# Nanobody swaps against FAD assembly factor SdhE

The target is FAD assembly factor SdhE from Paracoccaceae: MDSVFATGVAAAAPEASDRLKRLRLRCWRRGTREMDLILGPYADGPLGELDPDALDEFERLIEAEDQDLYRWVSAQAAPPPDLAPAVLRIRAHLGVG

The starting nanobody, numbered sequentially along its chain: EVQLVESGGGLVQTGGSLRLSCTASGSMFSLPVMGWYRQVPGTQYELVAGITRGGTTNYEDSVKGRFTISRDNAKNTLYLQMNSLKPEDTGMYYCAGLRSSTLALSWGQGTQVTVSS

Here is the predicted structure of the unmutated complex.
Amino acid sequence: MDSVFATGVAAAAPEASDRLKRLRLRCWRRGTREMDLILGPYADGPLGELDPDALDEFERLIEAEDQDLYRWVSAQAAPPPDLAPAVLRIRAHLGVG
Amino acid sequence: EVQLVESGGGLVQTGGSLRLSCTASGSMFSLPVMGWYRQVPGTQYELVAGITRGGTTNYEDSVKGRFTISRDNAKNTLYLQMNSLKPEDTGMYYCAGLRSSTLALSWGQGTQVTVSS
Repeated sequence: MDSVFATGVAAAAPEASDRLKRLRLRCWRRGTREMDLILGPYADGPLGELDPDALDEFERLIEAEDQDLYRWVSAQAAPPPDLAPAVLRIRAHLGVG
Repeated sequence: EVQLVESGGGLVQTGGSLRLSCTASGSMFSLPVMGWYRQVPGTQYELVAGITRGGTTNYEDSVKGRFTISRDNAKNTLYLQMNSLKPEDTGMYYCAGLRSSTLALSWGQGTQVTVSS
């Protein structure tokens, strides 16, 4: 009578959804007007399509100060090499070369 | 450059409604994201609502269910329908638009919204 259906490894779907919700809040509510409008829409759209490694990379990126983030995404300065892929994805989404 | 001009502010009683408009003009521009900010004198600006060219929206918690942001991409016009207004909604409301080429923020002169009790 007992079921043996307990071995599905919990996909991170609920955890991934909670992670995305937290990231979206962090992005929309940075407090810097430009960065709210840059990161917010990105977090609502493309961010949810990133694979886990790219999402980890993005999470490290947004730990940076808003001044540095703004300079990187607006192409006023080169990002650190380990964060460059994340910055380039944001630039591409916004049409910044 | 892009110029943003707001209109539709005014004095209204608690529970009332206002519809703000913002028209973008200028040459050779694209505004992938637009938003409404507000400021009570002596406070920092807060993002009330944002909207993408594709129609994705985000709202500050205190206005959810009462305010609706929308945009008409063909007319380059941003709207904010403000219902069930409260005295706490009083402030200067600014239209803002993010330019895709530079990520520079264009910012209007603001329109005053005053909600009396």

All structures and changes in binding described here are predictions, not measurements.

## CDR3 and its neighboring loops

What happens when the binder's tyrosine 59 goes to aspartate and serine 100 to phenylalanine?

The predicted stability of the complex is about the same, so the starting design remains the running best. In CDR3, Phe100 rests against target Gly95 and Val96, which serine only grazed. In CDR2, Asp59 loses tyrosine's faint contact with target Arg29. The two effects may cancel, or both may be small.

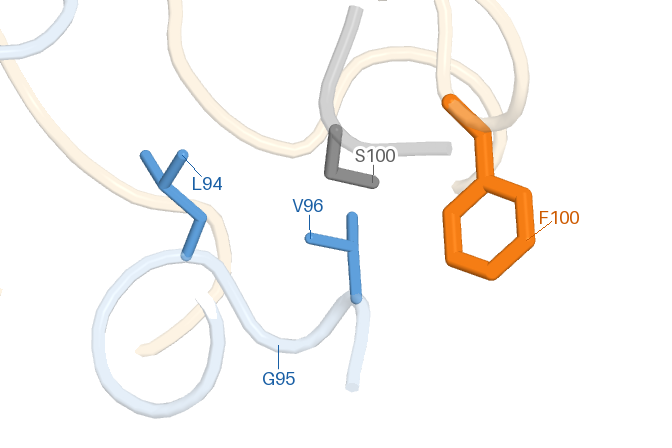
Serine 100 to phenylalanine beside target Leu94, Gly95 and Val96, with the old side chain gray, the new one orange and target residues blue. Here and below, any dashes link polar atoms that lie close in one sampled model; the text follows the consensus of the predictions, so the two can differ.

How does a design with glycine 50 to tyrosine, leucine 98 to phenylalanine and leucine 103 to lysine fare?

It is predicted to destabilize the complex and has no reliable binding geometry. In the running best, binder Leu103 lies among target Ile38, Val73, Ser74, Leu94 and Val96, a mostly hydrophobic patch that probably suits a charge poorly. The new rings could also crowd target Trp28 near position 50, and Leu37 and Ile38 near position 98.

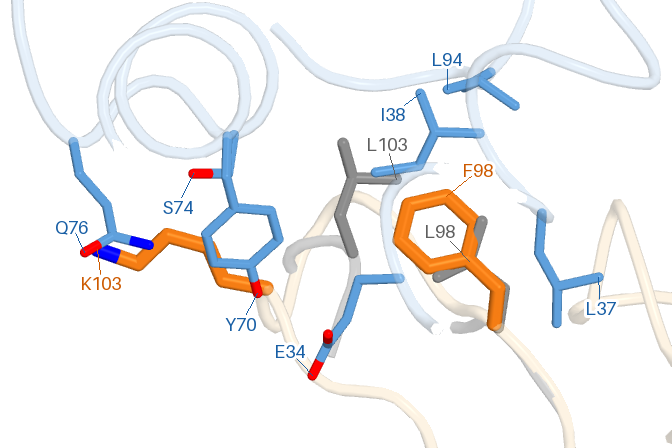
Leucine 103 to lysine and leucine 98 to phenylalanine, overlaid on the earlier pose near target Leu37, Ile38 and Tyr70.

What follows from asparagine 58 to threonine, leucine 103 to glutamine and leucine 105 to arginine?

These swaps are predicted to destabilize the complex, leaving the binder's placement uncertain. Binder Asn58 touches target Trp28 and hydrogen-bonds to Arg29, a bond threonine may not reproduce. Glutamine brings a polar amide to the hydrophobic patch. Binder Leu105 lies against target Arg33 and Glu34, where an arginine would meet a like charge as well as an opposite one.

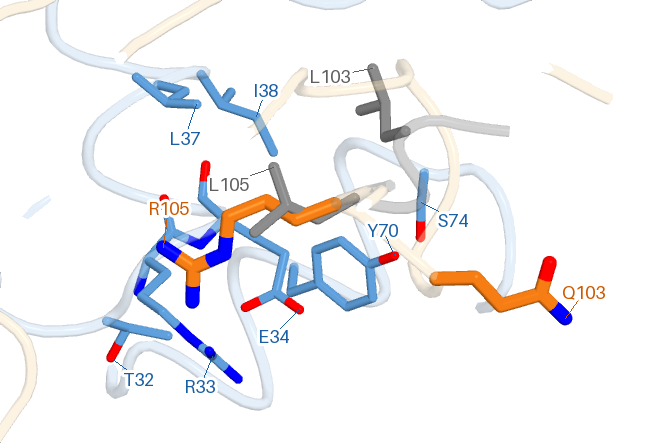
Leucine 103 to glutamine and leucine 105 to arginine, overlaid on the earlier pose near target Arg33, Glu34 and Ile38.

What about methionine 28 to isoleucine, glycine 54 to lysine, arginine 99 to leucine and alanine 104 to proline?

The design is predicted to destabilize the complex, and no dependable pose emerges. The contacts explain little: binder Ala104 only brushes target Tyr70, and the other three positions have no lasting contact. Adding proline or removing glycine could alter a loop's shape.

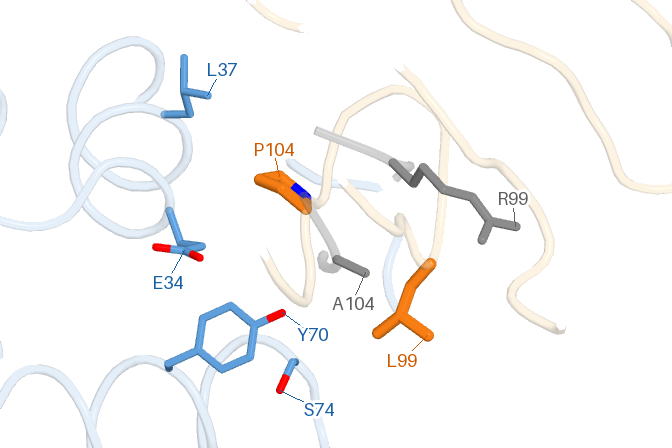
Alanine 104 to proline and arginine 99 to leucine, with target Glu34, Leu37, Tyr70 and Ser74.

## Binder positions 33, 58 and 103

What is the effect of valine 33 to threonine, threonine 56 to glycine and alanine 104 to glycine?

Together they are predicted to stabilize the complex, and this design becomes the running best. In CDR1, Thr33 keeps valine's contacts with target Leu37 and Pro41 and adds a hydrogen bond to the Leu37 backbone. Threonine resembles valine in shape but carries a hydroxyl, which may explain the gain.

Binder Gly56 gives up a contact with target Asp44, and Gly104 still only skims Tyr70. In the framework, Tyr37 gains a hydrogen bond to target Asp36, while Leu47 loses touch with target Leu37.

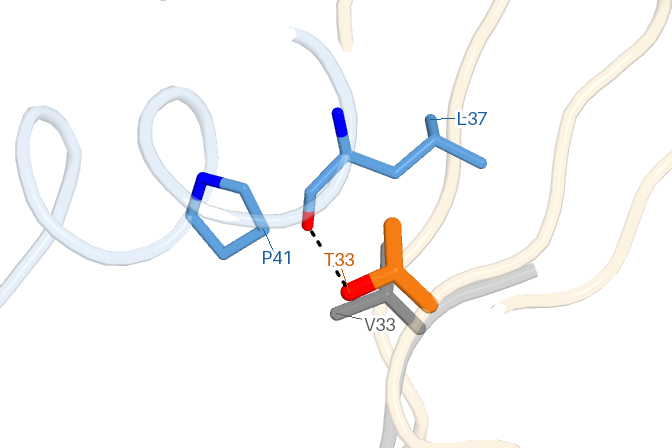
Valine 33 to threonine beside target Leu37 and Pro41.

How does the complex respond to threonine 33 to tyrosine, glycine 50 to serine and leucine 103 to proline?

The swaps are predicted to destabilize it greatly, with no trustworthy pose. Tyrosine may be too large for threonine's place against target Leu37. Proline lacks an amide hydrogen and restricts the backbone, which could disturb position 103's backbone hydrogen bond to target Tyr70. Serine adds a side chain close to target Trp28.

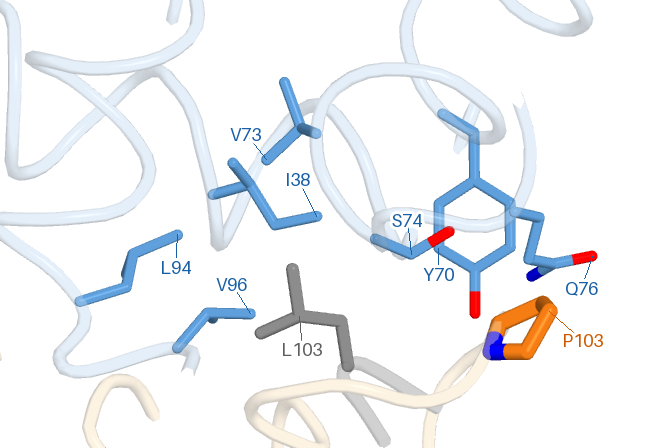
Leucine 103 to proline, overlaid on the earlier pose among target Ile38, Tyr70, Val73 and Leu94.

What do asparagine 58 to alanine and tyrosine 59 to threonine do?

This CDR2 pair is predicted to destabilize the complex, and the binding geometry is unresolved. In the running best, both residues hydrogen-bond to target Arg29, Tyr59 through backbone. Alanine cannot make asparagine's side-chain bond, so this edge may loosen, but the design does not separate the two swaps.

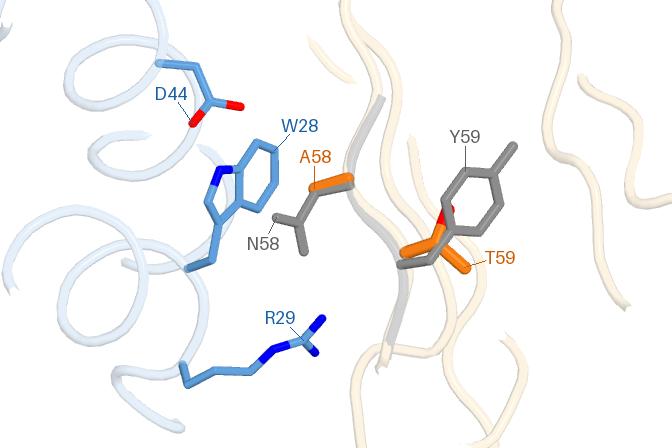
Asparagine 58 to alanine and tyrosine 59 to threonine, overlaid on the earlier pose beside target Trp28, Arg29 and Asp44.

Where do glycine 50 to asparagine, leucine 103 to valine and leucine 105 to arginine lead?

They are predicted to destabilize the complex sharply, and the binder cannot be placed reliably. Valine may be too short to span the patch from target Ile38 to Val96. Arginine again arrives near target Arg33, and asparagine adds bulk where binder Gly50 just meets target Trp28.

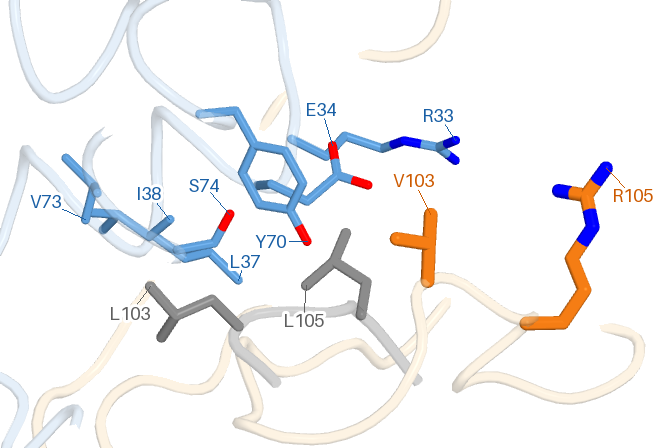
Leucine 103 to valine and leucine 105 to arginine, overlaid on the earlier pose near target Arg33, Glu34, Ile38 and Val73.

How do glycine 35 to proline, asparagine 58 to leucine and leucine 103 to methionine perform?

This combination is predicted to destabilize the complex strongly, without a credible pose. Binder Gly35 lightly touches target Leu37 from a beta strand, which proline could distort. Leu58 cannot form asparagine's bond to target Arg29. Methionine keeps position 103 hydrophobic, and its own effect is hidden by the other swaps.

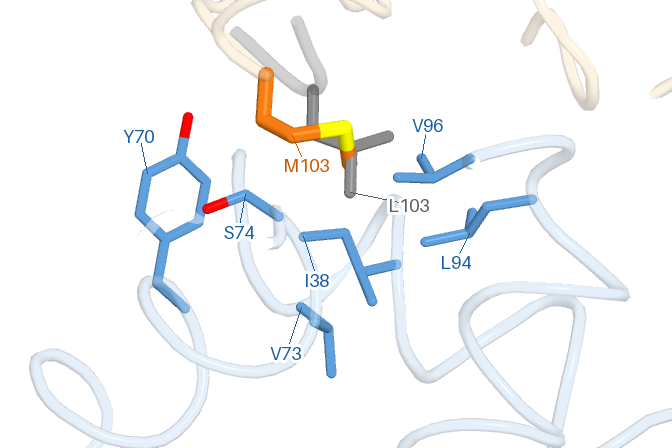
Leucine 103 to methionine among target Ile38, Tyr70, Val73, Leu94 and Val96.

What comes of asparagine 58 to alanine, serine 101 to glycine and leucine 103 to phenylalanine?

The design is predicted to stabilize the complex and becomes the running best. Binder Phe103 keeps all of leucine's contacts and also lies against target Tyr70, so the ring seems to fill the patch more fully. Ala58 loses the Arg29 bond but nestles against target Trp28, Gly40, Pro41 and Asp44. Losing that bond is evidently tolerable in this setting. Position 101 has no lasting contact before or after.

CDR1 contacts shift too: binder Pro32 reaches target Val96, and Thr33 trades Pro41 and its Leu37 hydrogen bond for contact with Leu94. Binder Tyr37 loses its bond to target Asp36, which binder Leu47 now touches.

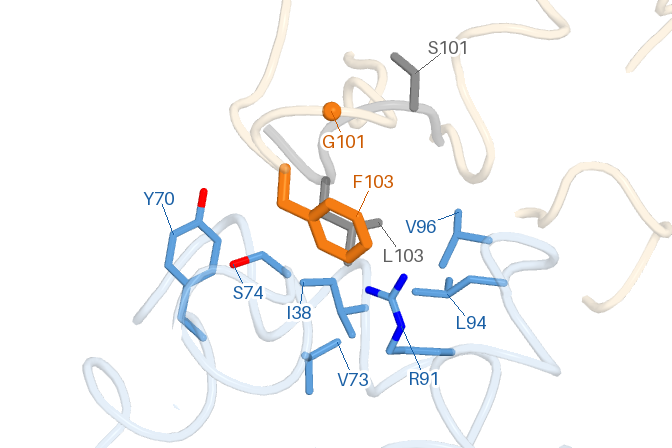
Leucine 103 to phenylalanine and serine 101 to glycine, with target Ile38, Tyr70, Val73, Leu94 and Val96.

What results from alanine 58 to valine, alanine 96 to leucine, phenylalanine 103 to methionine and glycine 104 to tryptophan?

These four are predicted to destabilize the complex severely, and the pose is uncertain. Three enlarge small binder residues near the target: Ala58 by Gly40 and Pro41, Ala96 by Leu37, and Gly104, which has a backbone hydrogen bond with Tyr70. Crowding is plausible, and methionine also removes the ring from the hydrophobic patch.

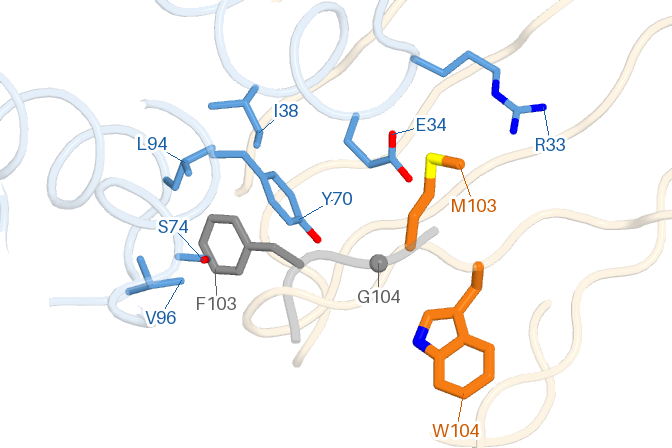
Phenylalanine 103 to methionine and glycine 104 to tryptophan, overlaid on the earlier pose near target Glu34, Ile38 and Tyr70.

How about threonine 33 to isoleucine, glycine 35 to serine, leucine 98 to valine and phenylalanine 103 to tyrosine?

Modest as they look, they are predicted to destabilize the complex greatly, leaving no dependable geometry. Binder Ile33 and Ser35 add bulk near target Leu37, Val98 may fall short of Ile38, and Tyr103 brings a hydroxyl into mostly nonpolar surroundings. Any of these could contribute.

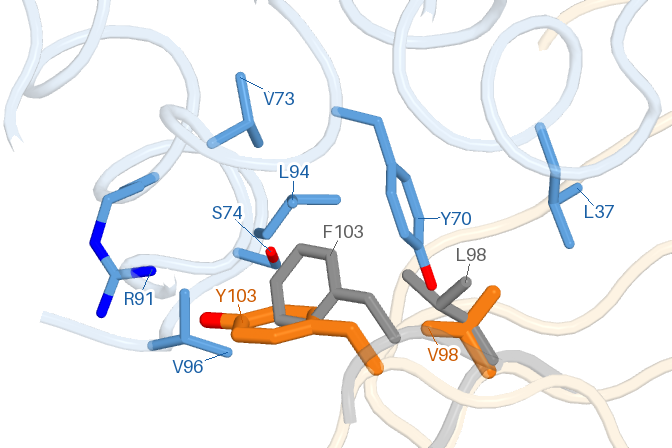
Phenylalanine 103 to tyrosine and leucine 98 to valine, overlaid on the earlier pose near target Leu37, Tyr70, Val73 and Leu94.

What happens with threonine 33 to valine, methionine 34 to leucine, alanine 58 to asparagine and phenylalanine 103 to leucine?

The design, which restores three starting residues, is predicted to destabilize the complex. Binder Asn58 regains target Arg29 but loses Gly40, Pro41 and Asp44. Leu103 keeps only its backbone bond with Tyr70 alongside its other patch contacts, Val33 exchanges Leu94 for Pro41, and Leu34 loses methionine's slight touch on Leu37.

Binder Pro32 and Arg53 also lose their holds on target Val96 and Gly95. New contacts from binder Tyr37 and Leu98 to target Leu37 apparently do not compensate.

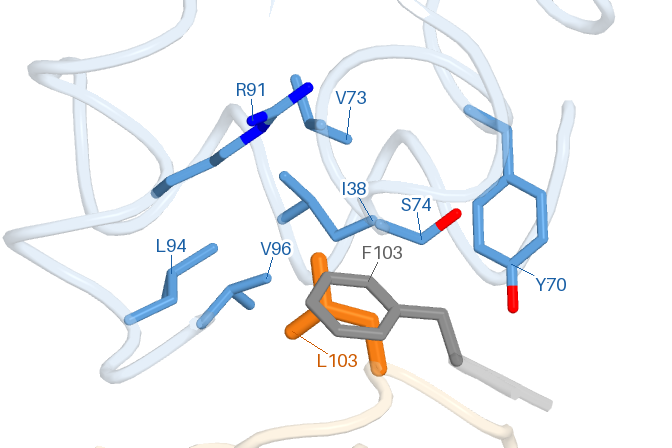
Phenylalanine 103 to leucine among target Ile38, Tyr70, Val73, Leu94 and Val96.

## The CDR3 tip and the CDR2 edge

What is the outcome of glycine 54 to alanine and serine 100 to leucine?

The pair is predicted to stabilize the complex greatly, making this design the running best. Neither old residue had a lasting contact. Now binder Leu100 lies against target Tyr70, Ser74 and Val96, and Ala54 meets His93. Binder Thr52 gains contact with target Leu94 and a hydrogen bond to the His93 backbone, while Thr33 recovers its bond to Leu37.

Binder Phe103 lets go of target Ile38, Val73 and its Tyr70 backbone bond. CDR3 seems to rearrange so that Leu100 takes over part of the hydrophobic patch, though the two swaps share the credit.

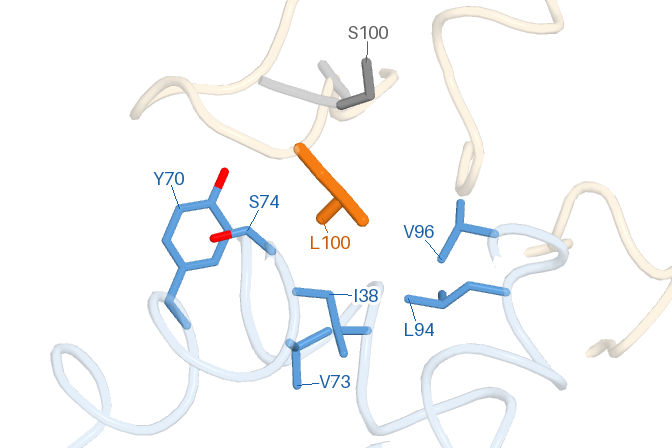
Serine 100 to leucine, with the old binder overlaid on the new pose near target Ile38, Tyr70, Ser74 and Val96.

What follows from threonine 57 to valine, tyrosine 59 to threonine, arginine 99 to alanine and threonine 102 to serine?

This set is predicted to stabilize the complex and is carried forward as the running best. Binder Val57 grazes target Pro41 and Asp44 as threonine did, and Ser102 keeps the backbone bond to Tyr70. Thr59 retains the backbone bond to Asp44 but not to Arg24, and Ala99 loses arginine's backbone bond to Tyr70.

Binder Ala58 also loses target Asp44, and Gly104 its bond to Glu34. Binder Leu100 now reaches target Ile38, perhaps sitting deeper, but the contacts explain the gain only partly.

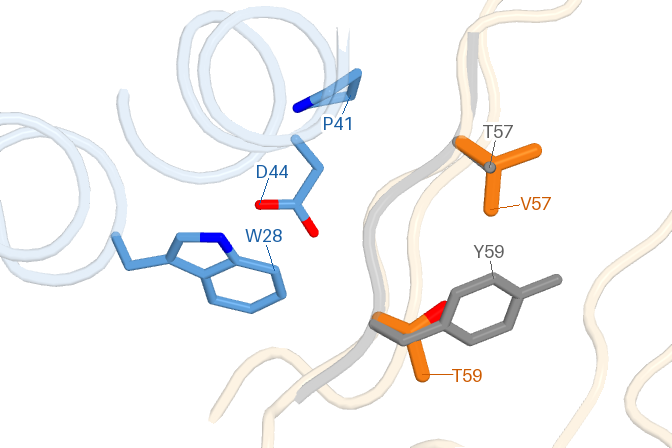
Tyrosine 59 to threonine and threonine 57 to valine beside target Trp28, Pro41 and Asp44.

How does a design fare with threonine 52 to serine, leucine 100 to glutamine, phenylalanine 103 to aspartate and glycine 104 to aspartate?

It is predicted to destabilize the complex sharply and finds no reliable pose. Glutamine makes the contact with target Ile38 and Val96 polar. Binder Phe103 now lies against target Glu34 and Tyr70, with Gly104 also near Glu34, so two aspartates probably meet charge repulsion. Ser52 drops a methyl group near target Pro41 and Leu94.

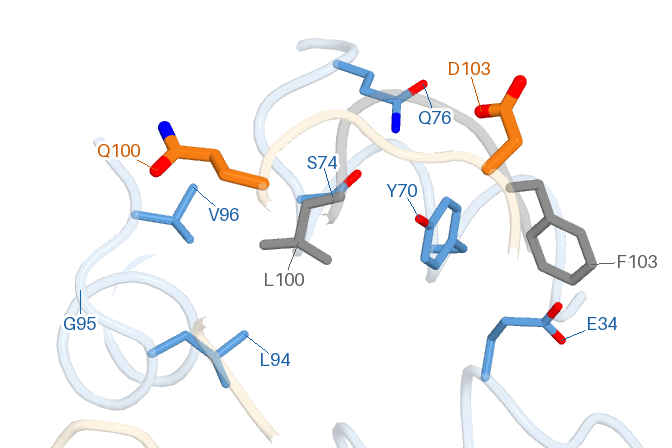
Leucine 100 to glutamine and phenylalanine 103 to aspartate, with target Glu34, Tyr70, Ser74 and Val96.

What do methionine 34 to leucine, threonine 59 to tyrosine and leucine 100 to valine bring?

They are predicted to destabilize the complex strongly. Binder Val100 keeps none of leucine's contacts with target Ile38, Ser74 and Val96, and binder Ala54 and Leu98 lose His93 and Tyr70. Position 34 still only brushes target Leu37, while Tyr59 regains the backbone bond to Arg24. Since Tyr59 already served in an earlier running best, valine's short reach is the likeliest main cause.

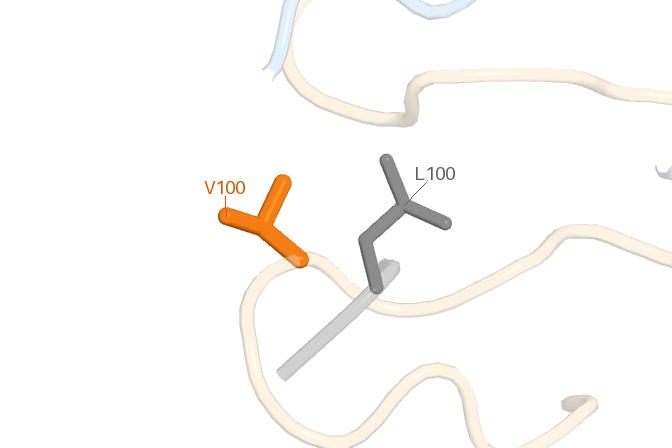
Leucine 100 to valine, with the old binder overlaid on the new pose and no target residue near enough to draw.

What about serine 102 to glycine, phenylalanine 103 to tyrosine and glycine 104 to proline?

These adjacent swaps are predicted to destabilize the complex greatly, with the binder's position unresolved. Glycine loosens the backbone where binder Ser102 bonds to target Tyr70, and proline stiffens it near Glu34. A reshaped loop is plausible, and the hydroxyl added beside those two target residues cannot be judged separately.

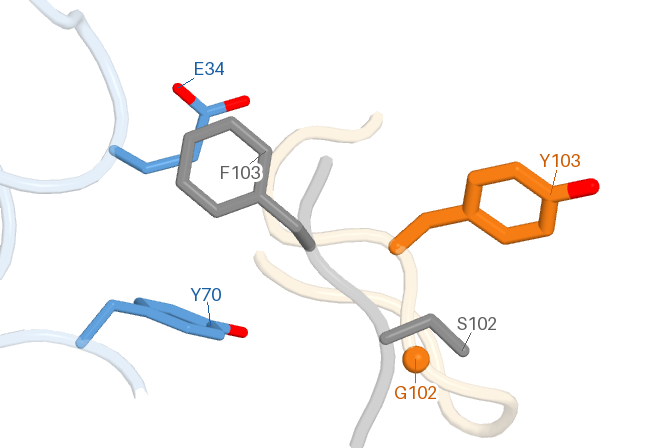
Phenylalanine 103 to tyrosine and serine 102 to glycine, overlaid on the earlier pose beside target Glu34 and Tyr70.

How does the complex respond to threonine 33 to lysine, methionine 34 to histidine and leucine 100 to phenylalanine?

The swaps are predicted to destabilize it severely, and no credible pose remains. Lysine replaces threonine's snug, hydrogen-bonded contact with a long charged chain near target Leu37 and Leu94. His34 puts a polar ring at a position that usually faces the nanobody's core. Phe100 was tolerated in the first design, but may not fit the spot leucine now fills.

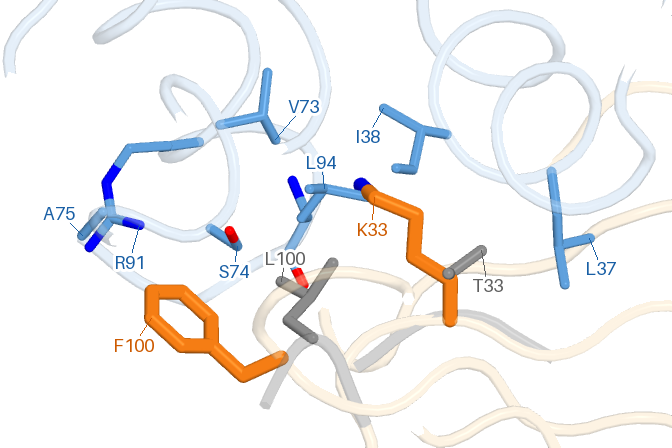
Threonine 33 to lysine and leucine 100 to phenylalanine, overlaid on the earlier pose near target Leu37, Ile38, Val73 and Leu94.

## The whole interface

The best design overall is the one that introduces Val57, Thr59, Ala99 and Ser102. It also carries Thr33, Ala54, Gly56, Ala58, Leu100, Gly101, Phe103 and Gly104. It is predicted to stabilize the complex greatly relative to the start, and its interface is modelled with confidence.

Its sequence is: EVQLVESGGGLVQTGGSLRLSCTASGSMFSLPTMGWYRQVPGTQYELVAGITRAGGVATEDSVKGRFTISRDNAKNTLYLQMNSLKPEDTGMYYCAGLALGSFGLSWGQGTQVTVSS

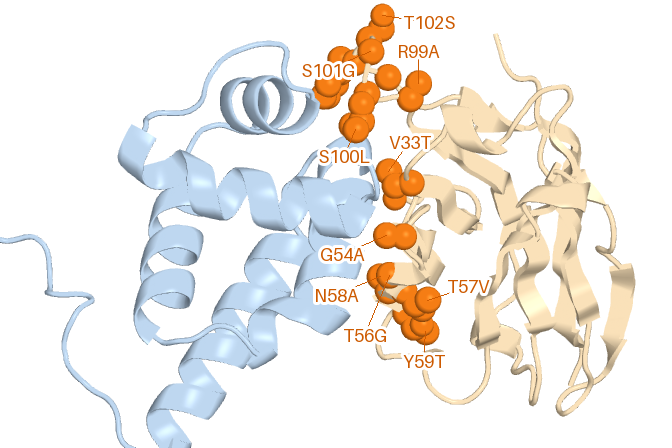
The whole final complex, with the target pale blue, the binder pale orange and side chains that differ from the start as orange spheres.

The predictions favor a hydrophobic CDR3, with Leu100 reaching target Ile38, Ser74 and Val96, and Leu98 and Phe103 lying against Glu34 and Tyr70. Compact residues suit the other loops: Thr33 bonds to the backbone of target Leu37, Ala58 fits against Trp28, Gly40 and Pro41, and Thr52, Arg53 and Ala54 hold the stretch from His93 to Gly95.

The favored designs also keep binder Tyr37, Tyr45, Leu105 and Trp107 around target Arg33, and Leu47 against Trp28. In the best design, binder Glu60 and Asp61 form salt bridges with target Arg29 and Arg24, although binder Lys64 places a like charge near Arg24.

Because swaps always come in groups, the cautions are inferences. The predictions disfavor polar, charged or shorter side chains in place of the binder's Leu100 and Phe103, bulk at positions 33, 35 and 50, proline at 103 or 104, and arginine at 105.